Designing a minibinder against an Oscillospiraceae RNA-binding protein

The target, an RNA-binding protein from Oscillospiraceae or possibly one domain of it: MAKKKEEAKALLYKGRQLVKRGNVIIYGDACDKYYLRMTILKTKMVEDVEVATYIYIELISSADDKTVKKAERQDMYEALDIGGFWLEEALGAN

The starting binder, 86 residues long: MDEEEDIIEFLKELIKQMGEELDPPFVDIIIEKVKSVVKKFKKAKKNKDDAKPYLKLLLNVLLDLFLQFIEEFEEREMRRRRRRRD

In silico complex, binder last:
Amino acid sequence: MAKKKEEAKALLYKGRQLVKRGNVIIYGDACDKYYLRMTILKTKMVEDVEVATYIYIELISSADDKTVKKAERQDMYEALDIGGFWLEEALGAN
Amino acid sequence: MDEEEDIIEFLKELIKQMGEELDPPFVDIIIEKVKSVVKKFKKAKKNKDDAKPYLKLLLNVLLDLFLQFIEEFEEREMRRRRRRRD
Repeated sequence: MAKKKEEAKALLYKGRQLVKRGNVIIYGDACDKYYLRMTILKTKMVEDVEVATYIYIELISSADDKTVKKAERQDMYEALDIGGFWLEEALGAN
Repeated sequence: MDEEEDIIEFLKELIKQMGEELDPPFVDIIIEKVKSVVKKFKKAKKNKDDAKPYLKLLLNVLLDLFLQFIEEFEEREMRRRRRRRD
């Protein structure tokens, strides 16, 4: 049975999209002046789930796709916490 | 807001979105996979041990699974549409 929802499925965090493709997660929207890119570099198995344990985080300027800020964190929450702060600061500063 | 409260708020929002975006069979799979982490969290709370590591682990496991299922769903939809055009 087809429902009328034609939109692509997405996870929202604080009103912005999180989209995963392989080991890369994009947070925000490339149409904004900045977006966040998180690259999962290490994982471990927890109860048969592959969980990220080392993540490279980049705040990216959409104008030239250059990294403006970068950091590394050891879990997804910490990565989103610092990266989300950067993103909100960068978009709100204008 | 302290870190534990922020993680709990994120978990509540994530669970809400899982119910909205995923069909019940996928939600059941996710619940089964996280069951042991939930037990460890509850045990830590009961023993008055530090439960925050298990809470963060629960969040990270749910986030990865949810994003993985969305990615897999989108890939299947793209293949279906490509075959229809061919």

Three binder helices meet the target. Helix 1 lies against target Leu11 to Tyr13 and Tyr77, and helix 2 against Glu47 and Val49. Helix 3 runs from the target's Asp75 to Glu78 stretch, past Val49, to Lys9 and Lys20.

All structures and outcomes here are computed rather than measured, with each change judged by how a prediction model scores the interface. Every step mutates the best design so far and is compared with it.

Q: Binder Lys40 forms a salt bridge with target Glu47, and Lys56 with target Asp75 and Glu78. What does K40A+K56E do?

A: The predicted effect is negative, and the starting design stays. The model cannot place the variant reliably. Removing both positive charges and setting an acid beside two others probably costs attraction, though the mutations are not separated.

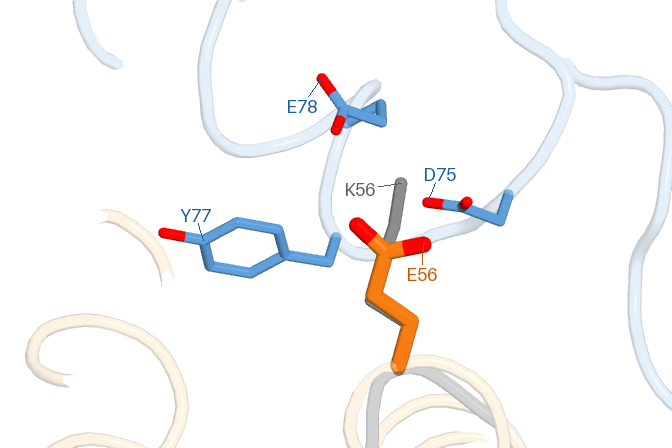
K56E near target Asp75, Tyr77 and Glu78, with the old side chain gray, the new one orange and target residues blue. Only one of the repeated predictions is pictured each time, with dashes for its possible hydrogen bonds; the description keeps to bonds found in a majority of the models.

Q: Binder Glu21 grazes target Lys9 and Ala10, while Glu72 has no lasting partner. How does E21L+E72R fare?

A: It comes out ahead in the prediction and is carried forward. The backbone of Leu21 hydrogen-bonds to target Lys9, while Arg72 makes no steady contact. Leucine may settle better against this loop, but an effect of overall charge is also possible.

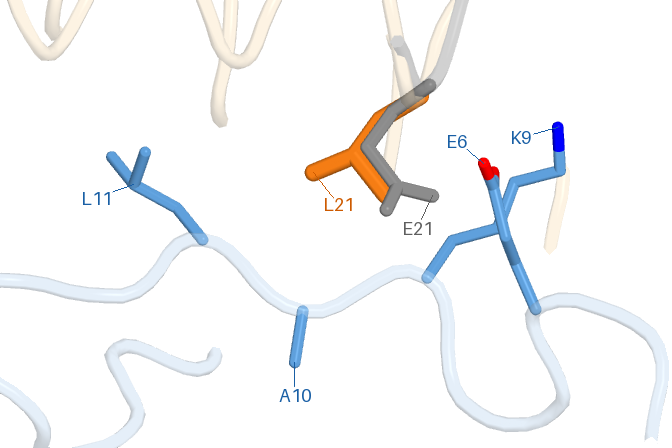
E21L beside target Lys9, Ala10 and Leu11.

Q: In helix 3, Asn60 rests on target Asp75 and hydrogen-bonds to the backbone of Met76 and Tyr77. What follows from N60A?

A: It is predicted to impair binding and is dropped. Ala60 only brushes target Val51. A methyl group cannot replace the amide's hydrogen bonds, which likely explains the loss in this setting.

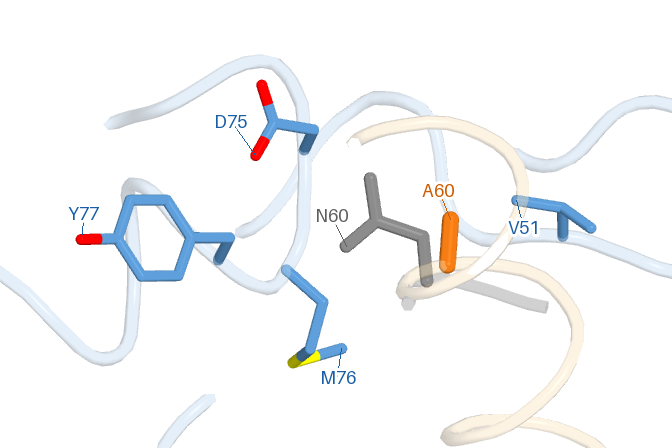
N60A among target Val51, Asp75, Met76 and Tyr77.

Q: Binder Glu20 has no steady contact, and Gln68 lightly touches target Lys20 and Glu50. What about E20N+Q68L?

A: The prediction is essentially unchanged, so neither mutation is kept. Asn20 gains a hydrogen bond from its backbone to target Lys9, and Leu68 remains marginal. Both positions seem peripheral.

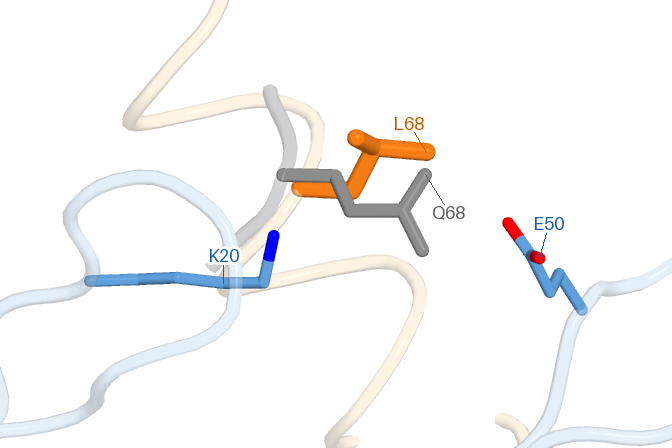
Q68L near target Lys20 and Glu50.

Q: Binder Glu3 lies on target Tyr77, near Glu78. Gln17 rests on target Leu11 and Leu12, bonding to the Leu12 backbone. Glu71 pairs with target Lys20, contacts Arg21 and bonds to the Gly22 backbone. What does E3R+Q17E+E71Y do?

A: The variant is far less likely to bind, by the model, and is discarded. No dependable pose emerges. Glutamate cannot donate a hydrogen bond as glutamine can, and tyrosine cannot form a salt bridge, so either could contribute.

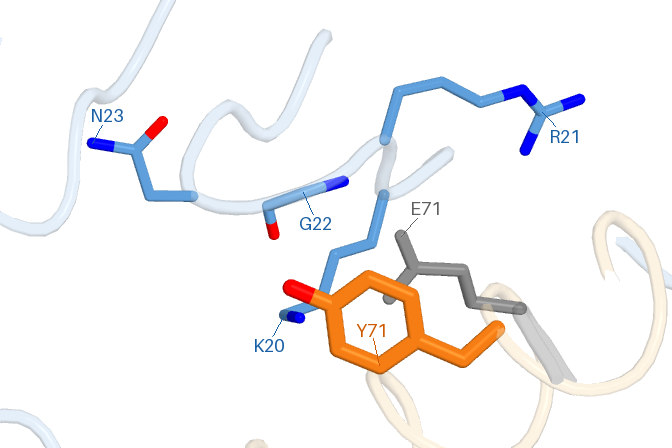
E71Y, laid onto the earlier design's pose, near target Lys20, Arg21 and Gly22.

Q: Ile70, in helix 3, leans on target Lys9. What is the effect of I70A?

A: It is inferior by the score, and Ile70 stays. Alanine makes no lasting contact, suggesting that a larger nonpolar group is needed to reach the lysine's hydrocarbon stem.

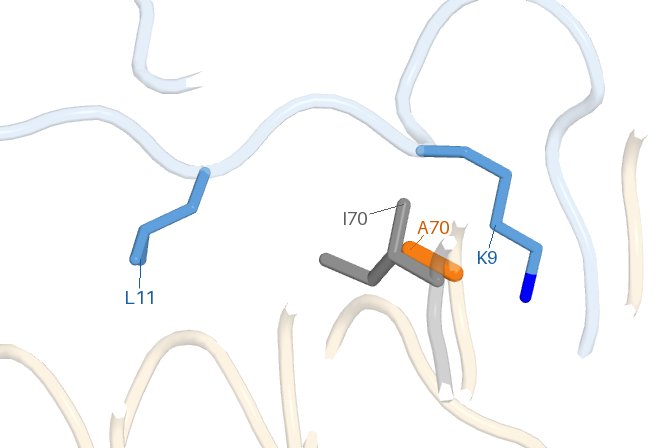
I70A near target Lys9 and Leu11.

Q: Binder Lys56 pairs with target Asp75 and Glu78, Asn60 bonds to the neighboring target backbone, and Asp64 grazes target Glu50 and Val51, among others. How does K56R+N60A+D64N compare?

A: It comes out about level in the prediction and is not adopted. Arg56 keeps both salt bridges, Ala60 has little contact, and Asn64 bonds to the backbone of target Glu50. Since N60A alone scores lower, one or both companions apparently compensate.

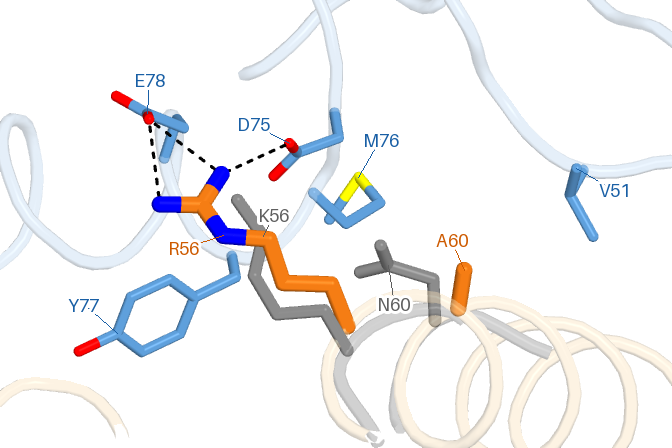
K56R and N60A beside target Asp75, Met76, Tyr77 and Glu78.

Q: Leu21, in helix 1, hydrogen-bonds through its backbone to target Lys9. What happens with L21D?

A: The predicted effect is strongly negative, so leucine remains. Asp21 hardly reaches target Lys9 despite their opposite charges. Together with the earlier move away from glutamate, this suggests that the spot prefers a nonpolar side chain to an acid.

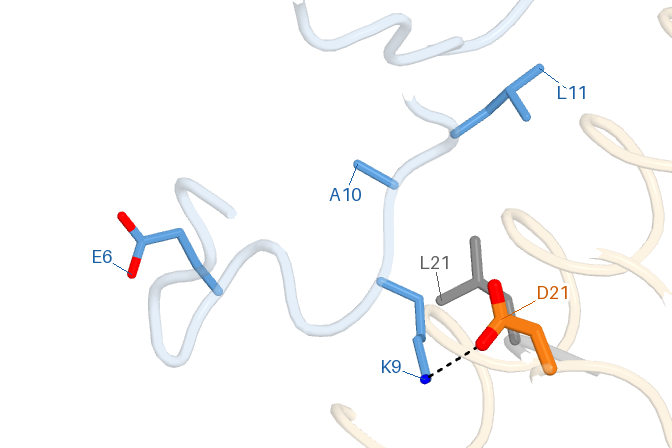
L21D near target Glu6, Lys9, Ala10 and Leu11.

Q: Binder Gln17 bonds to the backbone of target Leu12, and Asn60 to that of Met76 and Tyr77. What does Q17W+N60V bring?

A: It falls far behind in the prediction and is set aside. Trp17 covers target Leu11, Leu12 and Tyr13, and Val60 rests on Asp75, but those hydrogen bonds are gone. Extra nonpolar contact seems a poor substitute.

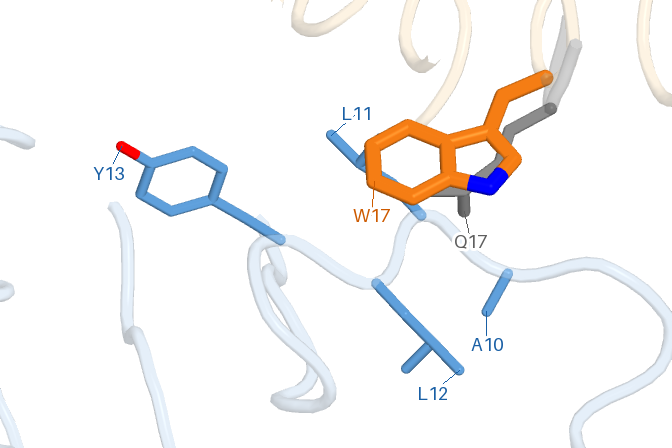
Q17W against target Leu11, Leu12 and Tyr13.

Q: Binder Gln17 holds target Leu12, Leu59 lies on target Tyr77, and Glu71 engages target Lys20 to Gly22. How does Q17L+L59F+E71S fare?

A: It is predicted to impair binding greatly and is not kept. Phe59 reaches target Tyr13, Met76, Tyr77 and Leu80, but Leu17 retains only Leu11 and Ser71 just skims Lys20. The lost polar bonds may be responsible, as may crowding by the ring.

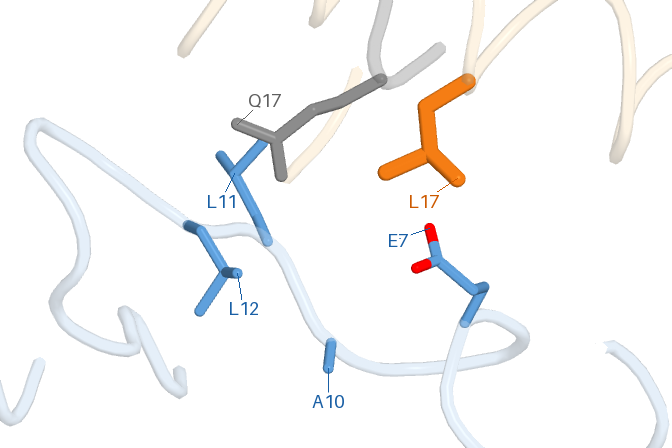
Q17L near target Ala10, Leu11 and Leu12.

Q: Val61, in helix 3, sits against target Val49 and Val51 on a strand. What does V61T do?

A: It is superior by the score and becomes the best design so far. Threonine, similarly shaped but bearing a hydroxyl, touches the same valines. Binder Asn60 gains a hydrogen bond to target Asp75, though the contacts do not clearly explain the gain.

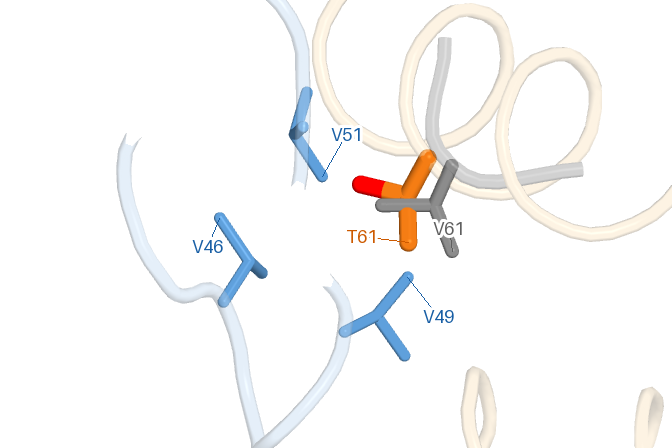
V61T beside target Val46, Val49 and Val51.

Q: Binder Phe10 contacts target Tyr13 and Leu80, and Phe73 contacts target Lys9. What comes of F10Q+F73A?

A: The pair is predicted to improve binding, and both mutations are retained. Gln10 lies along target Tyr13 and Lys14, Ala73 has no steady partner, and binder Leu63 now meets target Tyr13. Removing the rings may let the helices sit differently, but neither mutation is tested alone.

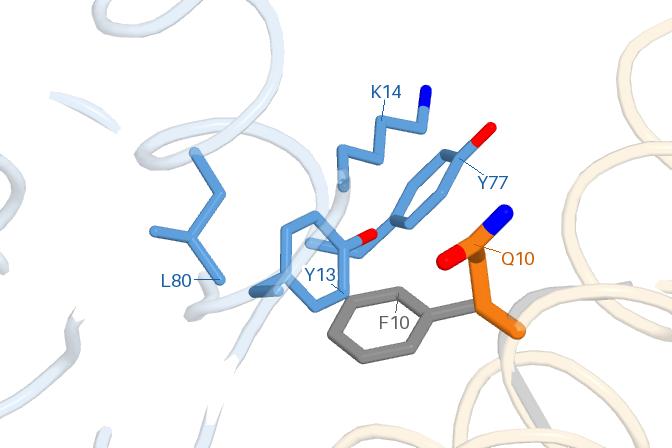
F10Q among target Tyr13, Lys14, Tyr77 and Leu80.

Q: Binder Lys56 pairs with target Asp75 and Glu78, Asn60 now bonds to the target Tyr77 backbone, and Phe66 rests on target Leu11. What about K56R+N60A+F66I?

A: This variant is more likely to bind, by the model, and all three mutations go forward. Arg56 preserves the salt bridges, Ile66 keeps target Leu11, and Ala60 makes only faint contact. Binder Leu57 gains target Val51, and Leu59 gains target Tyr13, hinting at a snugger fit. F66I cannot take sole credit, because the background has also changed since the other two were last tried.

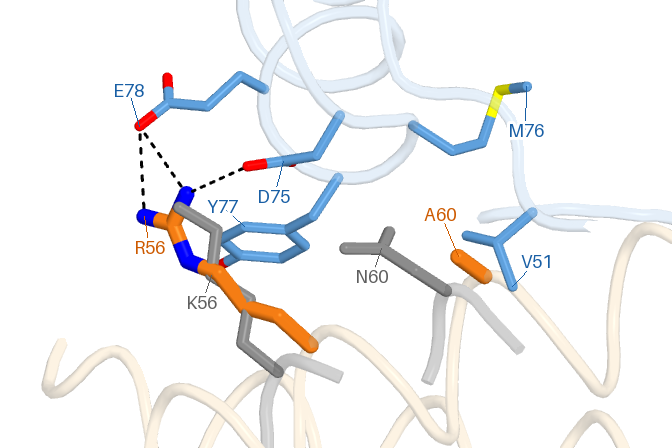
K56R and N60A near target Val51, Asp75, Tyr77 and Glu78.

Q: Leu14, in helix 1, touches target Leu11, while Lys33, in helix 2, skims target Glu47 to Val49. What does L14M+K33Y do?

A: It comes out behind in the prediction and is dropped. Met14 adds target Tyr13, and Tyr33 makes little contact. Binder Asp6 loses its hydrogen bond to target Tyr77. That shift, or losing a positive charge near target acids, may be the cost.

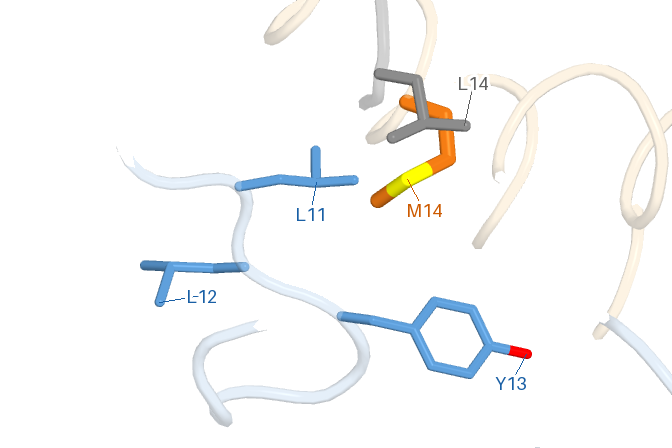
L14M beside target Leu11, Leu12 and Tyr13.

Q: Binder Asp6 pairs with target Lys14 and hydrogen-bonds to Tyr77, while Leu65 lies on target Val49. How does D6E+L65F compare?

A: The predicted effect is negative, and neither is kept. Phe65 adds target Val51. Glu6 keeps the salt bridge but loses the bond to target Tyr77, perhaps because it is too long to make both.

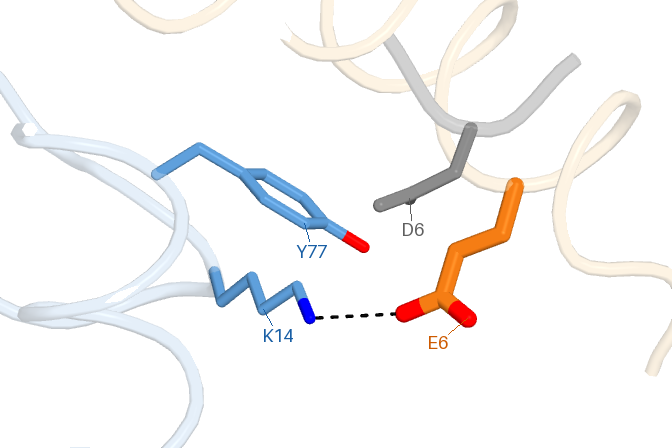
D6E near target Lys14 and Tyr77.

Q: Ile29, in helix 2, has no steady contact with the target. What follows from I29R?

A: The score barely moves, and Ile29 stays. Arginine finds no partner either, as expected away from the interface.

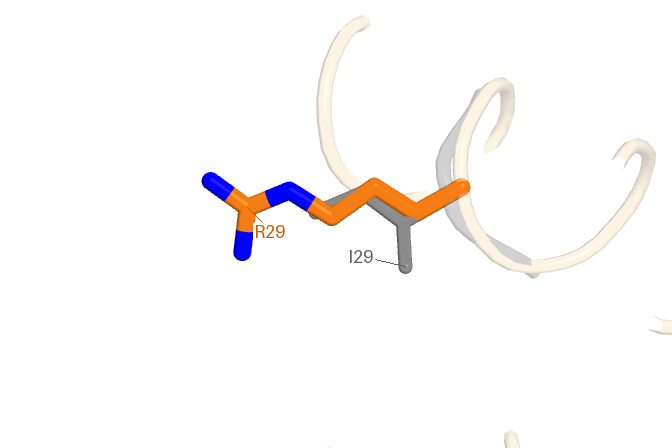
I29R, with no target residue close enough to be drawn.

Q: Binder Pro25 and Ala73 lack lasting contacts, and Leu65 rests on target Val49. What does P25K+L65F+A73D do?

A: Predicted binding is about the same, so the variant is not adopted. Lys25 stays free, Phe65 keeps target Val49, and Asp73 pairs with target Lys9. Binder Ser36 loses target Glu47, possibly offsetting that bridge. Tolerance of Phe65 here casts suspicion on D6E in the earlier pair.

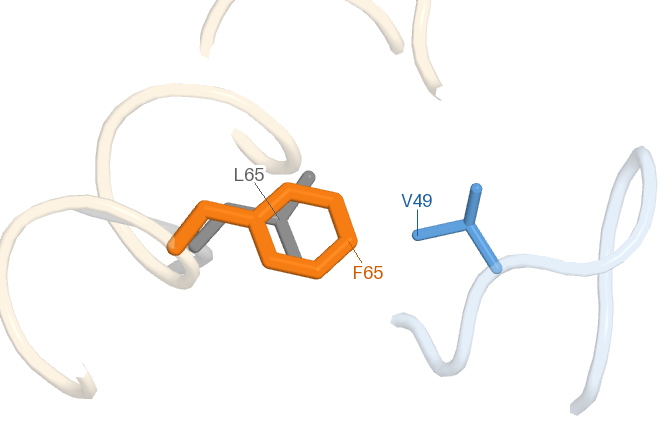
L65F against target Val49.

Q: Binder Leu21 now lies on target Lys9 and Leu11, and Leu59 on target Tyr13 and Tyr77. How does L21Q+L59Y fare?

A: It is far inferior by the score and is discarded. Gln21 bonds to the target Ala10 backbone but gives up the packing, while Tyr59 adds a hydrogen bond to target Tyr13. Lost nonpolar contact at 21 or excess bulk at 59 could outweigh the new bonds.

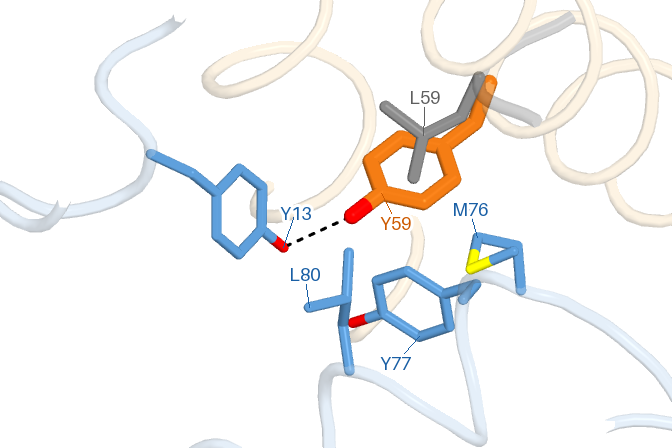
L59Y among target Tyr13, Met76, Tyr77 and Leu80.

The best design overall carries F10Q+E21L+K56R+N60A+V61T+F66I+E72R+F73A. It comes out far ahead of the start in the prediction, with a confidently modelled interface.

Its sequence: MDEEEDIIEQLKELIKQMGELLDPPFVDIIIEKVKSVVKKFKKAKKNKDDAKPYLRLLLATLLDLILQFIERAEEREMRRRRRRRD

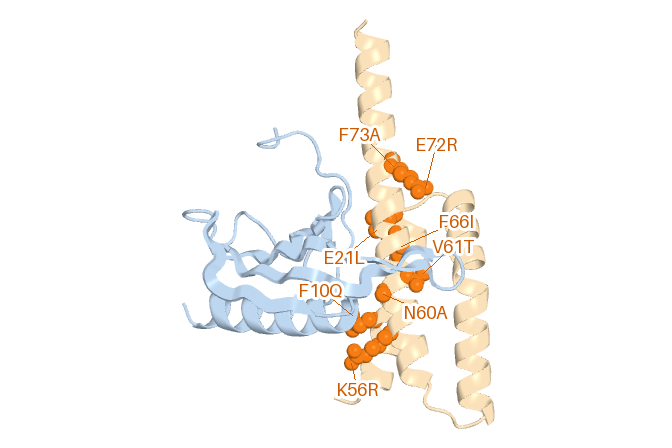
The whole final complex, with the target pale blue, the binder pale orange and side chains that differ from the start as orange spheres.

The predictions favor a nonpolar center with moderately sized side chains: binder Leu14, Leu21, Ile66 and Leu67 around target Leu11, Leu59 against target Tyr13 and Tyr77, and Leu57, Leu65 and the more polar Thr61 along target Val46, Val49 and Val51. Binder position 70 does better with isoleucine than alanine.

Around that center, they favor positive charges at binder 40 and 56, facing target Glu47, Asp75 and Glu78. They also favor Asp6 between target Lys14 and Tyr77, Gln17 at the target Leu12 backbone, and Glu71 by target Arg21 and Gly22, although this evidence comes from combined mutations. Alanine at 60 is tolerated only alongside other changes.

The clearest thing to avoid is an acid at binder 21. Variants that reverse the charge at 56, replace Gln17 or Glu71, or put an aromatic ring at 59 also fall behind in the predictions, even when they add contacts.